Substitutions in a nanobody modelled against acylphosphatase

The target was an acylphosphatase from Thermotogae, or possibly one domain of it: MKASYKVLISGRVQGVGFRNFAYRRARKLGVCGYVRNLSDGRVEIVVSGNKSAVDSFLEDVKRGPMMARVADVEIDPVDVPDISGFIIE

The starting nanobody, numbered sequentially along its chain like the target, was: QVQLQESGGGLVQAGGSLRLSCAASGSDFIFAHMDWDRQAPGKQRELVATISSDGTTFYADSVKGRFTISRDNAKNTVYLQMNSLKPEDTAVYYCNAVEAYSEYDYTEYWGQGTQVTVSS

Backbone model:
């Protein structure tokens, strides 16, 4: 079963290695998509892949890297084309 | 060794303003983040505001539009300007700073806290 989500992460989340953390976790779990910093201080992730792998990825980003302080996570289903790989934008 | 010292807390009437300061000593390093947290009696500590070394900020929804975080890198000091204070802002306010040496080598420092009490 495939799952795709857009994720918006708020808190102390930029400048703490969050994008690299998401990239490494995505590669380990075999999920696709992208991560980027938004000008309003949030981190945006689009993630797609096997539902079990995507669910594990989401648990990792809710926790974040060690120096992150995740205050809020918005998760919305999205309909995205097939994406190859996971990139930092 | 790094030490953080908050100041500027006190008793203030609702609708009033207060400015907190937190000075860091013992480091020449520009911290990756400097934050303000607060903890009300019987509640969990919560992030109020953060500011990165490049000036990017985040605010909790409960304080947006009322509080402003700022920093002075030359003085290793972070400030919290608190306007339109409400009784629910009553808490001990803590300063936090993150020193990052590499992707995997972070140190986090906490101050002792300063009491802010907002009376109706």
């Amino acid at each position: 079963m495939k799952a795709s989500y857009k994720v918006l992460i708020s808190g102390r989340v930029q400048g703490v290695g969050f994008r690299n953390f998401a990239y490494r976790r995505a590669r380990k779990l075999g999920v696709c998509g992208y991560v980027r910093n938004l000008s309003d201080g949030r981190v945006e992730i689009v993630v797609s892949g096997n539902k079990s792998a995507v669910d594990s990825f989401l648990e990792d980003v809710k926790r974040g890297p060690m120096m992150a302080r995740v205050a809020d996570v918005e998760i919305d289903p999205v309909d995205v084309p097939d994406i190859s790989g996971f990139i930092i934008e | 060794q790094v030490q953080l010292q908050e100041s500027g807390g006190g008793l203030v009437q609702a609708g009033g303003s207060l400015r907190l300061s937190c000075a860091a000593s013992g480091s020449d390093f520009i911290f990756a983040h400097m934050d303000w947290d607060r903890q009300a009696p019987g509640k969990q500590r919560e992030l109020v505001a953060t500011i990165s070394s490049d000036g990017t900020t985040f605010y909790a929804d409960s304080v947006k539009g009322r509080f402003t975080i700022s920093r002075d890198n030359a003085k290793n000091t972070v400030y919290l300007q608190m306007n339109s204070l409400k009784p629910e802002d009553t808490a001990v306010y803590y300063c936090n700073a993150v020193e990052a040496y590499s992707e995997y080598d972070y140190t986090e420092y906490w101050g002792q806290g300063t009491q802010v009490t907002v009376s109706s």

Nothing was measured in the laboratory, and every structure and outcome described here is a computed prediction.

The first mutant changed E to D at position 108, in CDR3 of the nanobody, where the glutamate formed a salt bridge with target R12. The substitution was predicted to destabilize the complex, and the starting design remained the parent. The mutant could not be placed on the target with confidence. Aspartate keeps the charge but is shorter by a methylene group, so it may have struggled to reach the arginine.

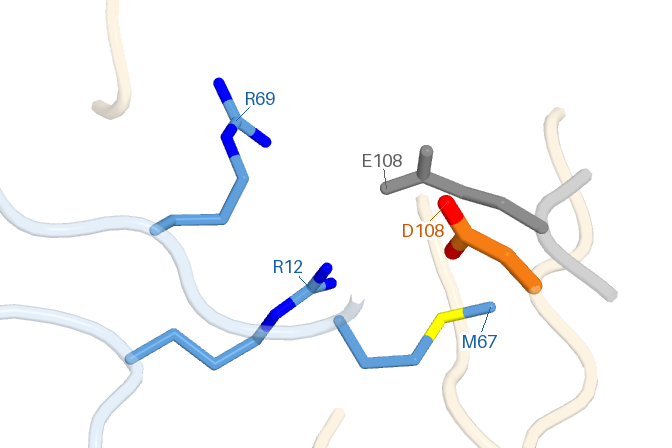
E to D at position 108 is shown with target R12, M67 and R69, with the old side chain in gray, the new one in orange and target residues in blue. Throughout, dashed lines are the polar contacts of just the one model drawn; the text goes by what most predictions agree on, which may be fewer bonds.

In CDR1, H33 lay against target R12 and donated or accepted a hydrogen bond at the backbone of target Q14. With H to T at position 33, the nanobody was expected to be a weaker binder. No reliable binding geometry emerged. A short, branched threonine probably could not replace a ring that both covered the arginine and reached the neighbouring backbone.

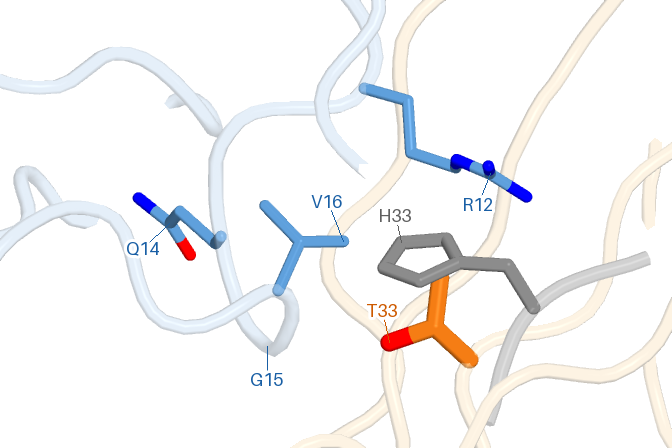
H to T at position 33 is shown with target R12, Q14, G15 and V16.

The next substitution was T to E at position 50, a CDR2 residue that also rested against target R12. A large destabilization of the complex was predicted, and the mutant's placement was uncertain. An acid beside an arginine can look attractive, but nanobody D35 and E108 already paired with R12, and a longer, charged side chain may have crowded the site.

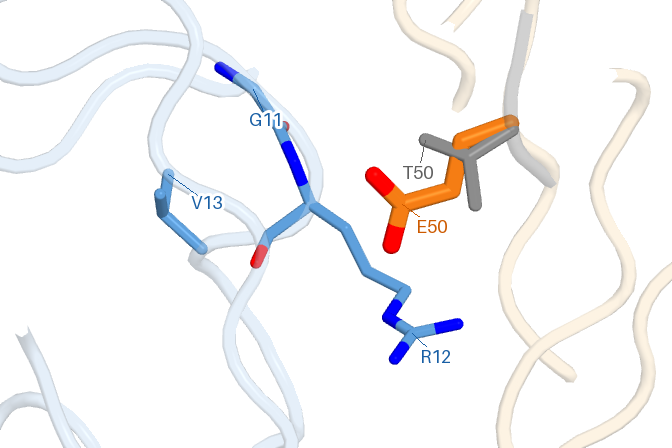
T to E at position 50 is laid onto the parent's pose, with target G11, R12 and V13.

E to Q at position 108 altered the CDR3 glutamate that paired with target R12. This mutant was expected to be a much weaker binder, and it had no dependable pose. Glutamine has the reach of glutamate without its charge. Since it fared worse than aspartate, the charge seemed to matter most, with length also contributing.

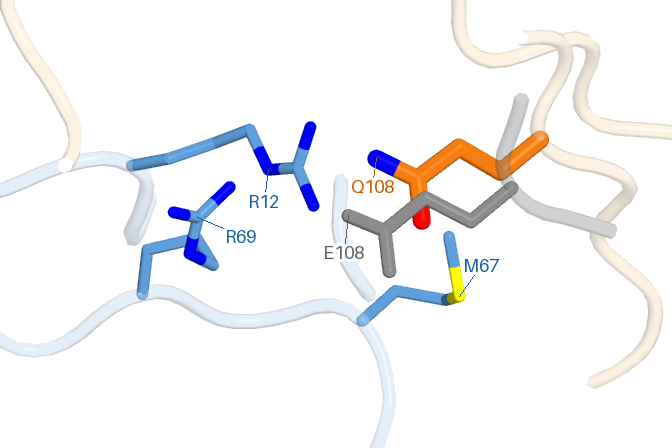
E to Q at position 108 is shown with target R12, M67 and R69.

T to G at position 50 removed the CDR2 side chain that touched target R12. The change was predicted to destabilize the complex severely, leaving the binding geometry unresolved. Glycine would leave a gap and loosen the backbone. Taken with the glutamate result, this suggested that the position needed a compact side chain that filled the space without overfilling it.

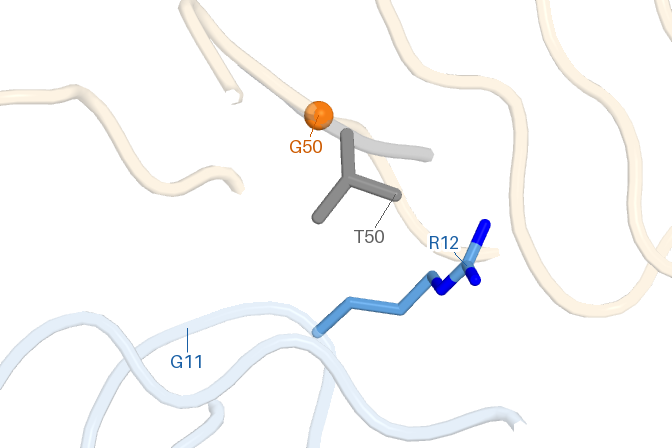
T to G at position 50 is shown with target G11 and R12.

Another mutant carried E to F at position 103 in CDR3, where the glutamate hydrogen-bonded to target N20 and formed a salt bridge with target R24. The substitution was predicted to stabilize the complex, and this mutant became the parent. F103 gave up the polar contacts and settled against target G15, V16, G17 and M67. Nanobody H33 moved its backbone hydrogen bond from target Q14 to G15 and came against V16, while nanobody Y106 gained a hydrogen bond to the backbone of target M66. Glycines leave the main chain open to a flat ring, and covering this patch was probably worth more than the lost salt bridge.

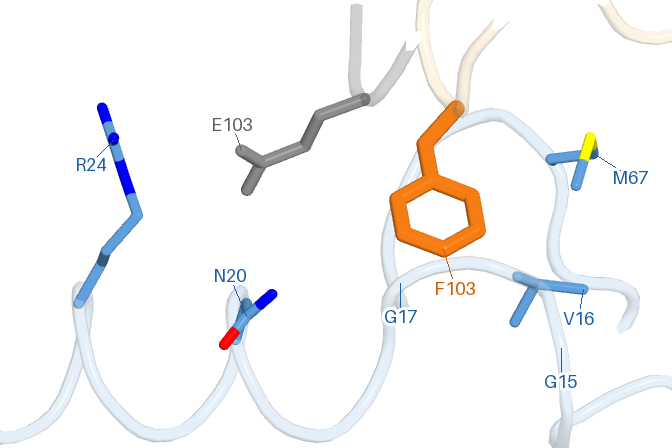
E to F at position 103 is shown with target G15, V16, G17, N20, R24 and M67.

F to L at position 103 replaced the ring lying across target G15, V16, G17 and M67 with a branched aliphatic group. The result was expected to be a weaker binder than the parent. Leucine still met V16 and G17 but no longer covered G15 or M67, which implied that nonpolar character alone was not enough and that the breadth of the ring mattered.

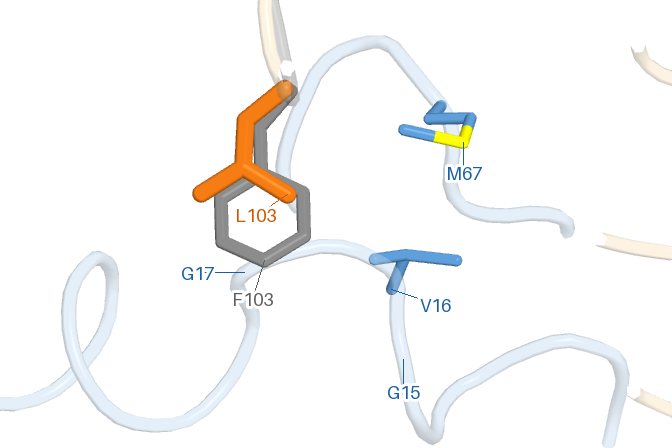
F to L at position 103 is shown with target G15, V16, G17 and M67.

The same phenylalanine, with its contacts to the target's glycine-rich loop and M67, was changed by F to H at position 103. Here the complex was predicted to be greatly destabilized, and no trustworthy pose was found. Histidine is flat and aromatic, but it is smaller and more polar, and burying its nitrogens against this patch may have been costly.

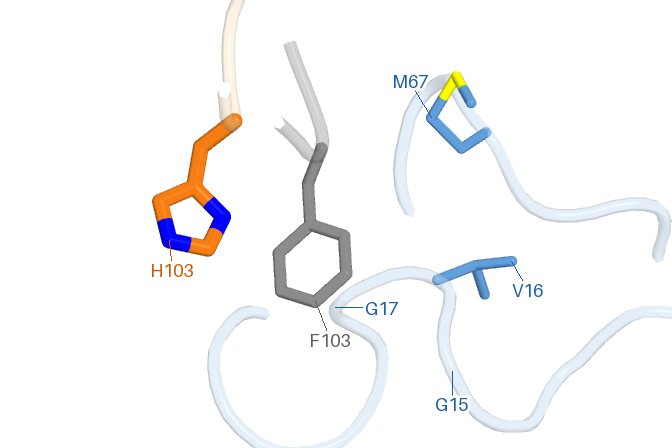
F to H at position 103 is shown with target G15, V16, G17 and M67.

In the current parent, D35 of CDR1 formed salt bridges with both R12 and R69 of the target. D to L at position 35 gave what was expected to be a far weaker binder, with no well-defined placement. Leucine branches much as aspartate does but has no charge, so the likely problem was that the arginines lost a shared counterion.

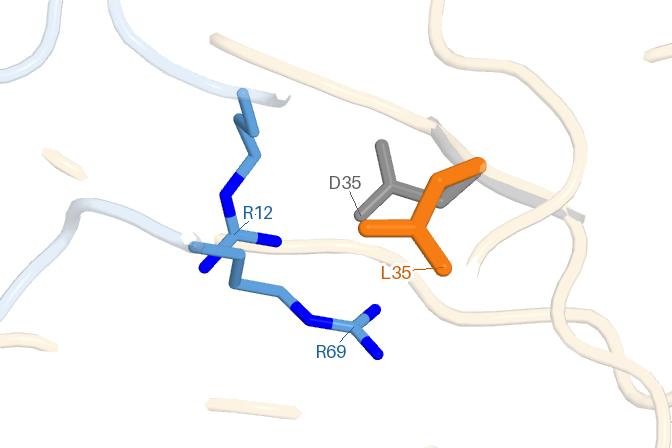
D to L at position 35 is laid onto the parent's pose, with target R12 and R69.

D to W at position 35 put a large aromatic group in place of the acid that linked target R12 and R69. The prediction was a sharply destabilized complex whose geometry could not be settled. Tryptophan can stack against arginine, but here that apparently did not make up for the missing charge, and its bulk may have added a clash.

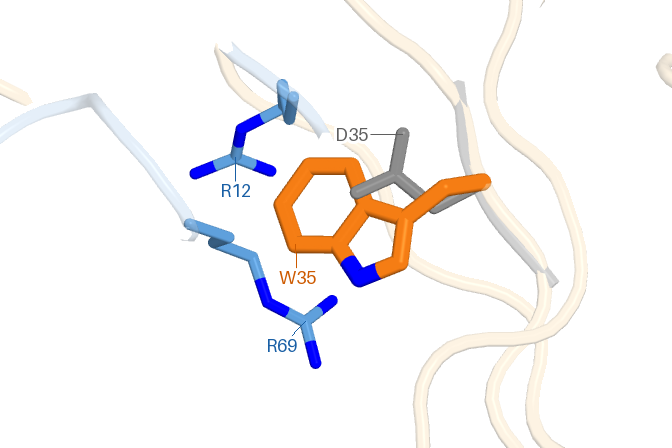
D to W at position 35 is laid onto the parent's pose, with target R12 and R69.

Nanobody T57, in CDR2, only grazed target D40. T to S at position 57, which removed a methyl group, was predicted to destabilize the complex strongly. The mutant lacked a reliable pose. So faint a contact did not explain an effect of this size, although the branched threonine might have helped to hold CDR2 in shape.

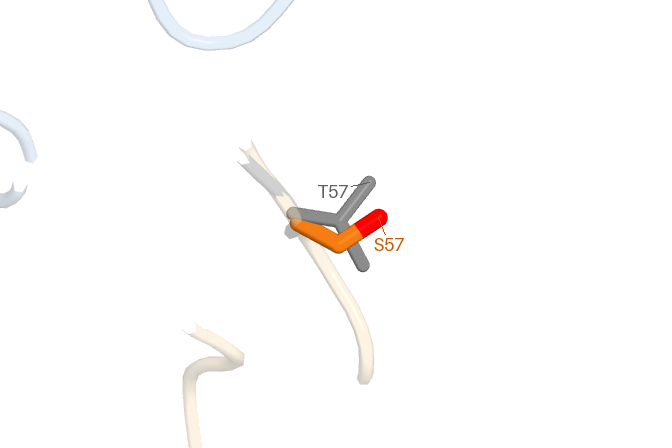
T to S at position 57 is laid onto the parent's pose, with no target residue near enough to be drawn.

Its CDR2 neighbour, F58, lay over target S10, G11 and A71. After F to V at position 58, the nanobody was expected to be a much weaker binder, and its position on the target became uncertain. These small target residues offer a shallow surface suited to a broad ring, and valine was probably too short to span it.

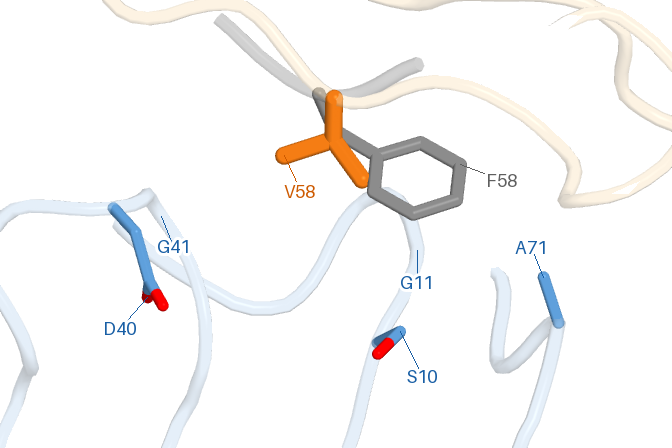
F to V at position 58 is shown with target S10, G11, D40, G41 and A71.

H to E at position 33 exchanged the CDR1 histidine, which now touched target R12, G15 and V16 and hydrogen-bonded to the G15 backbone. A major loss of stability was predicted for the complex, and no convincing pose was obtained. As with threonine, the ring was missing. The negative charge may also have been unwelcome near the loop's carbonyl groups and the acids already gathered around R12.

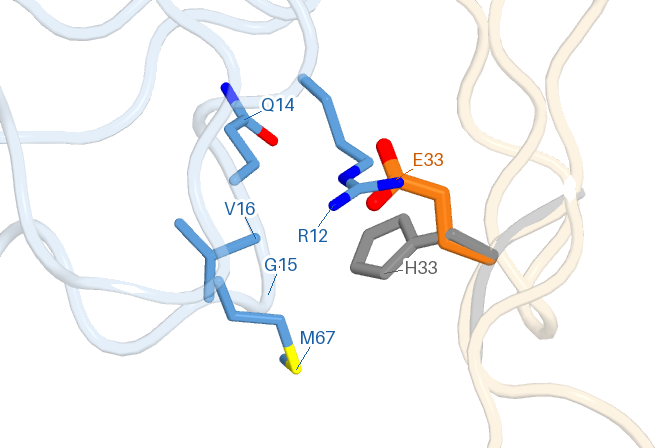
H to E at position 33 is laid onto the parent's pose, with target R12, Q14, G15, V16 and M67.

With F to S at position 103, a small polar residue took the place of the CDR3 ring on target G15, V16, G17 and M67. This mutant was expected to be a far weaker binder. Serine merely brushed V16 and G17, and the hydrogen bond from nanobody H33 returned from the target's G15 backbone to that of Q14. The phenylalanine thus seemed both to cover the loop and to influence how H33 met it.

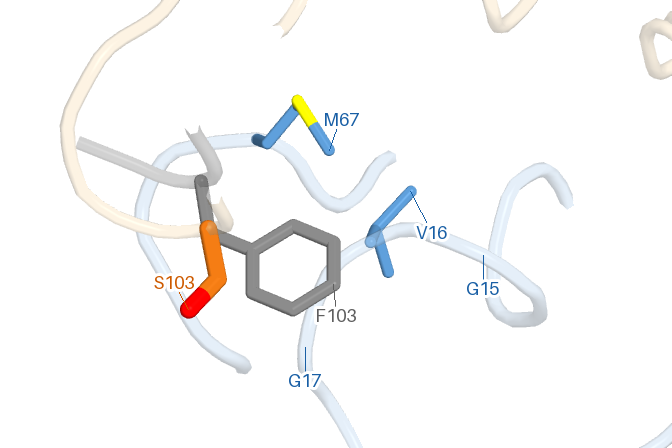
F to S at position 103 is shown with target G15, V16, G17 and M67.

T to V at position 56 altered a CDR2 residue that made only glancing contact with target Q14 and G41. The substitution was predicted to stabilize the complex, and it was carried forward with F103 in the new parent. Valine touched the same residues just as lightly, so the contacts did not account for the gain. Exchanging a hydroxyl for a methyl may have made this edge of the interface easier to shield from water.

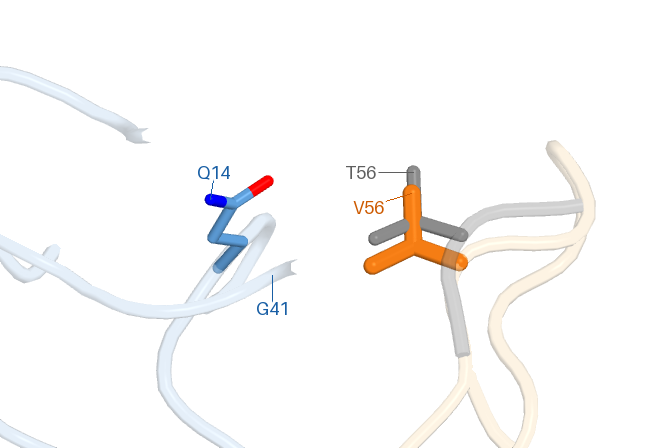
T to V at position 56 is shown with target Q14 and G41.

In CDR3, Y104 formed a hydrogen bond with target R24. Y to G at position 104 was predicted to destabilize the complex greatly. Glycine made no consistent contact with the target, and the effects spread: nanobody F103 lost target G15, while nanobody H33 lost target V16 and shifted its hydrogen bond from G15 to Q14. Besides removing a contact, the flexible glycine probably loosened the loop that presented F103.

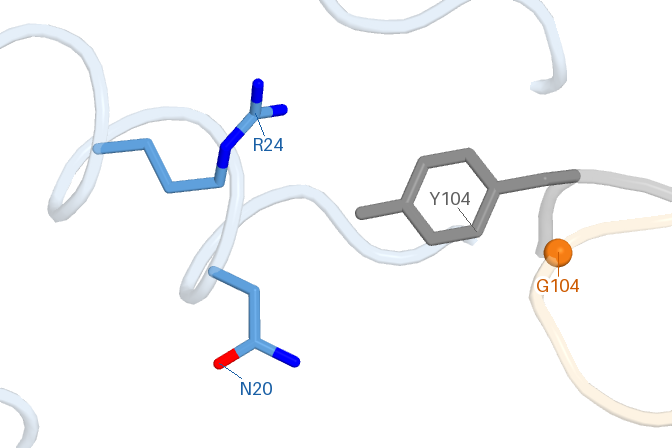
Y to G at position 104 is shown with target N20 and R24.

D to Y at position 35 revisited the CDR1 aspartate paired with target R12 and R69. A much weaker binder was expected, and the model gave no secure placement. Tyrosine offers a hydroxyl for hydrogen bonding, but it is bulky and neutral. All three replacements tried here removed the charge and added size, and their shared outcome pointed to a need for a small acid.

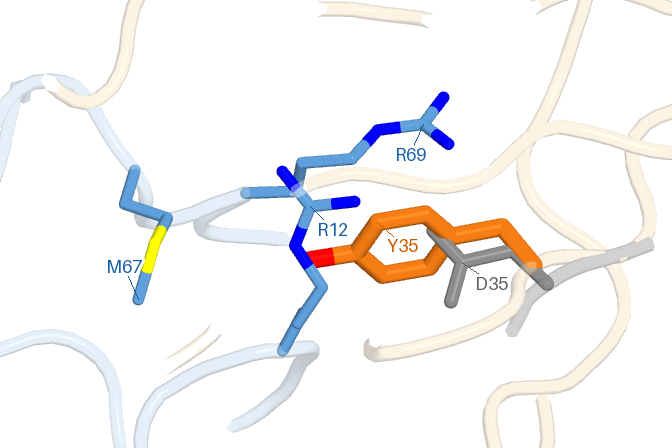
D to Y at position 35 is laid onto the parent's pose, with target R12, M67 and R69.

F to W at position 58 enlarged the CDR2 ring that rested on target S10, G11 and A71. The complex was predicted to be stabilized, and the mutant became the parent, retaining V56 and F103. Tryptophan kept the earlier contacts and extended to target G41. In the nanobody framework, L47 also came against target G11 and W110 against target R69. The order of valine, phenylalanine and tryptophan suggested that this shallow surface favored a wider ring.

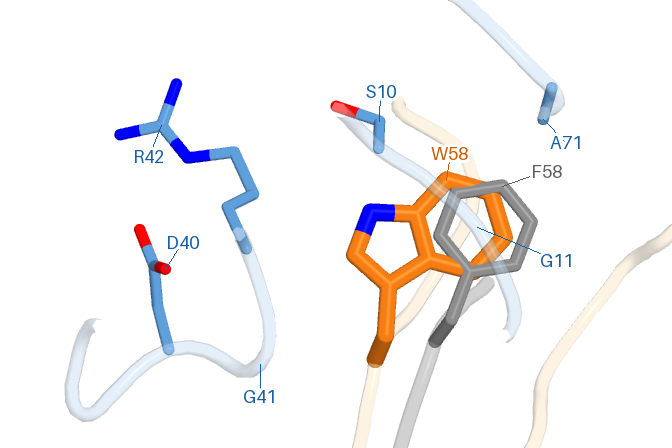
F to W at position 58 is shown with target S10, G11, D40, G41, R42 and A71.

A to L at position 32 lengthened a CDR1 side chain that lay just within reach of target M67. This mutant was expected to be a far weaker binder than the parent, which was kept. Leucine formed no lasting contact with the target, and nanobody H33 and W110 lost their contacts with target V16 and R69, respectively. The added bulk may have disturbed the seating of the nearby loops.

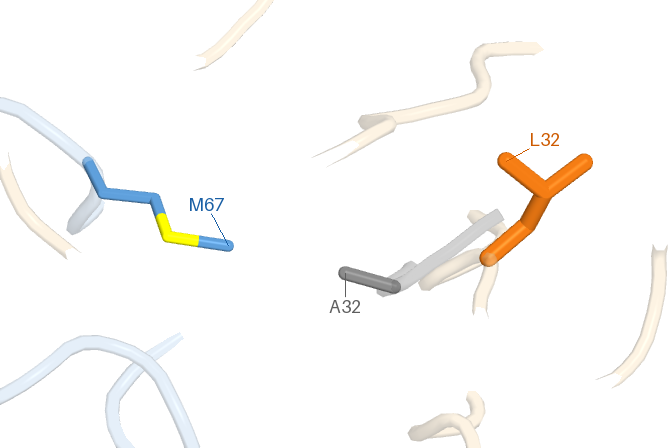
A to L at position 32 is shown with target M67.

The best design overall combined T to V at position 56, F to W at position 58 and E to F at position 103. It had a confidently modelled interface and was expected to be a much stronger binder than the starting nanobody. Its sequence was: QVQLQESGGGLVQAGGSLRLSCAASGSDFIFAHMDWDRQAPGKQRELVATISSDGVTWYADSVKGRFTISRDNAKNTVYLQMNSLKPEDTAVYYCNAVEAYSFYDYTEYWGQGTQVTVSS

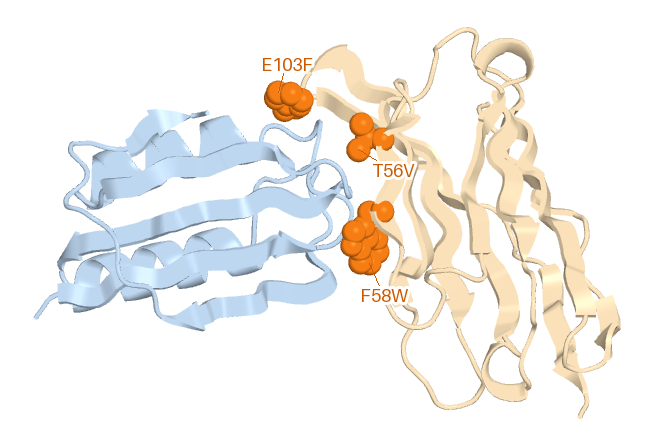
The whole final complex is shown with the target in pale blue, the nanobody in pale orange and the side chains that differ from the start as orange spheres.

The predictions favored a binder that surrounded target R12 and R69 with well-placed acids. Nanobody D35 paired with both arginines and E108 with R12, while D37, which was never varied, paired with R69. The ring of H33 and the compact T50 enclosed R12, with H33 also hydrogen-bonding to the target backbone at Q14 and G15. Removing the charge at position 35 or 108, shortening the acid at 108, or adding another acid at 33 or 50 was disfavored.

Around this charged centre, the predictions favored broad, largely nonpolar rings over the target's small residues: tryptophan at nanobody position 58 on S10, G11, G41 and A71, and phenylalanine at position 103 on G15, V16 and G17. Smaller or more polar side chains were the ones to avoid there. Nanobody V98, A100 and Y106 covered target M67, although they were not tested. Elsewhere in the nanobody, the predictions preferred valine at 56, threonine at 57, alanine over leucine at 32 and tyrosine over glycine at 104, so even residues with little direct contact called for care.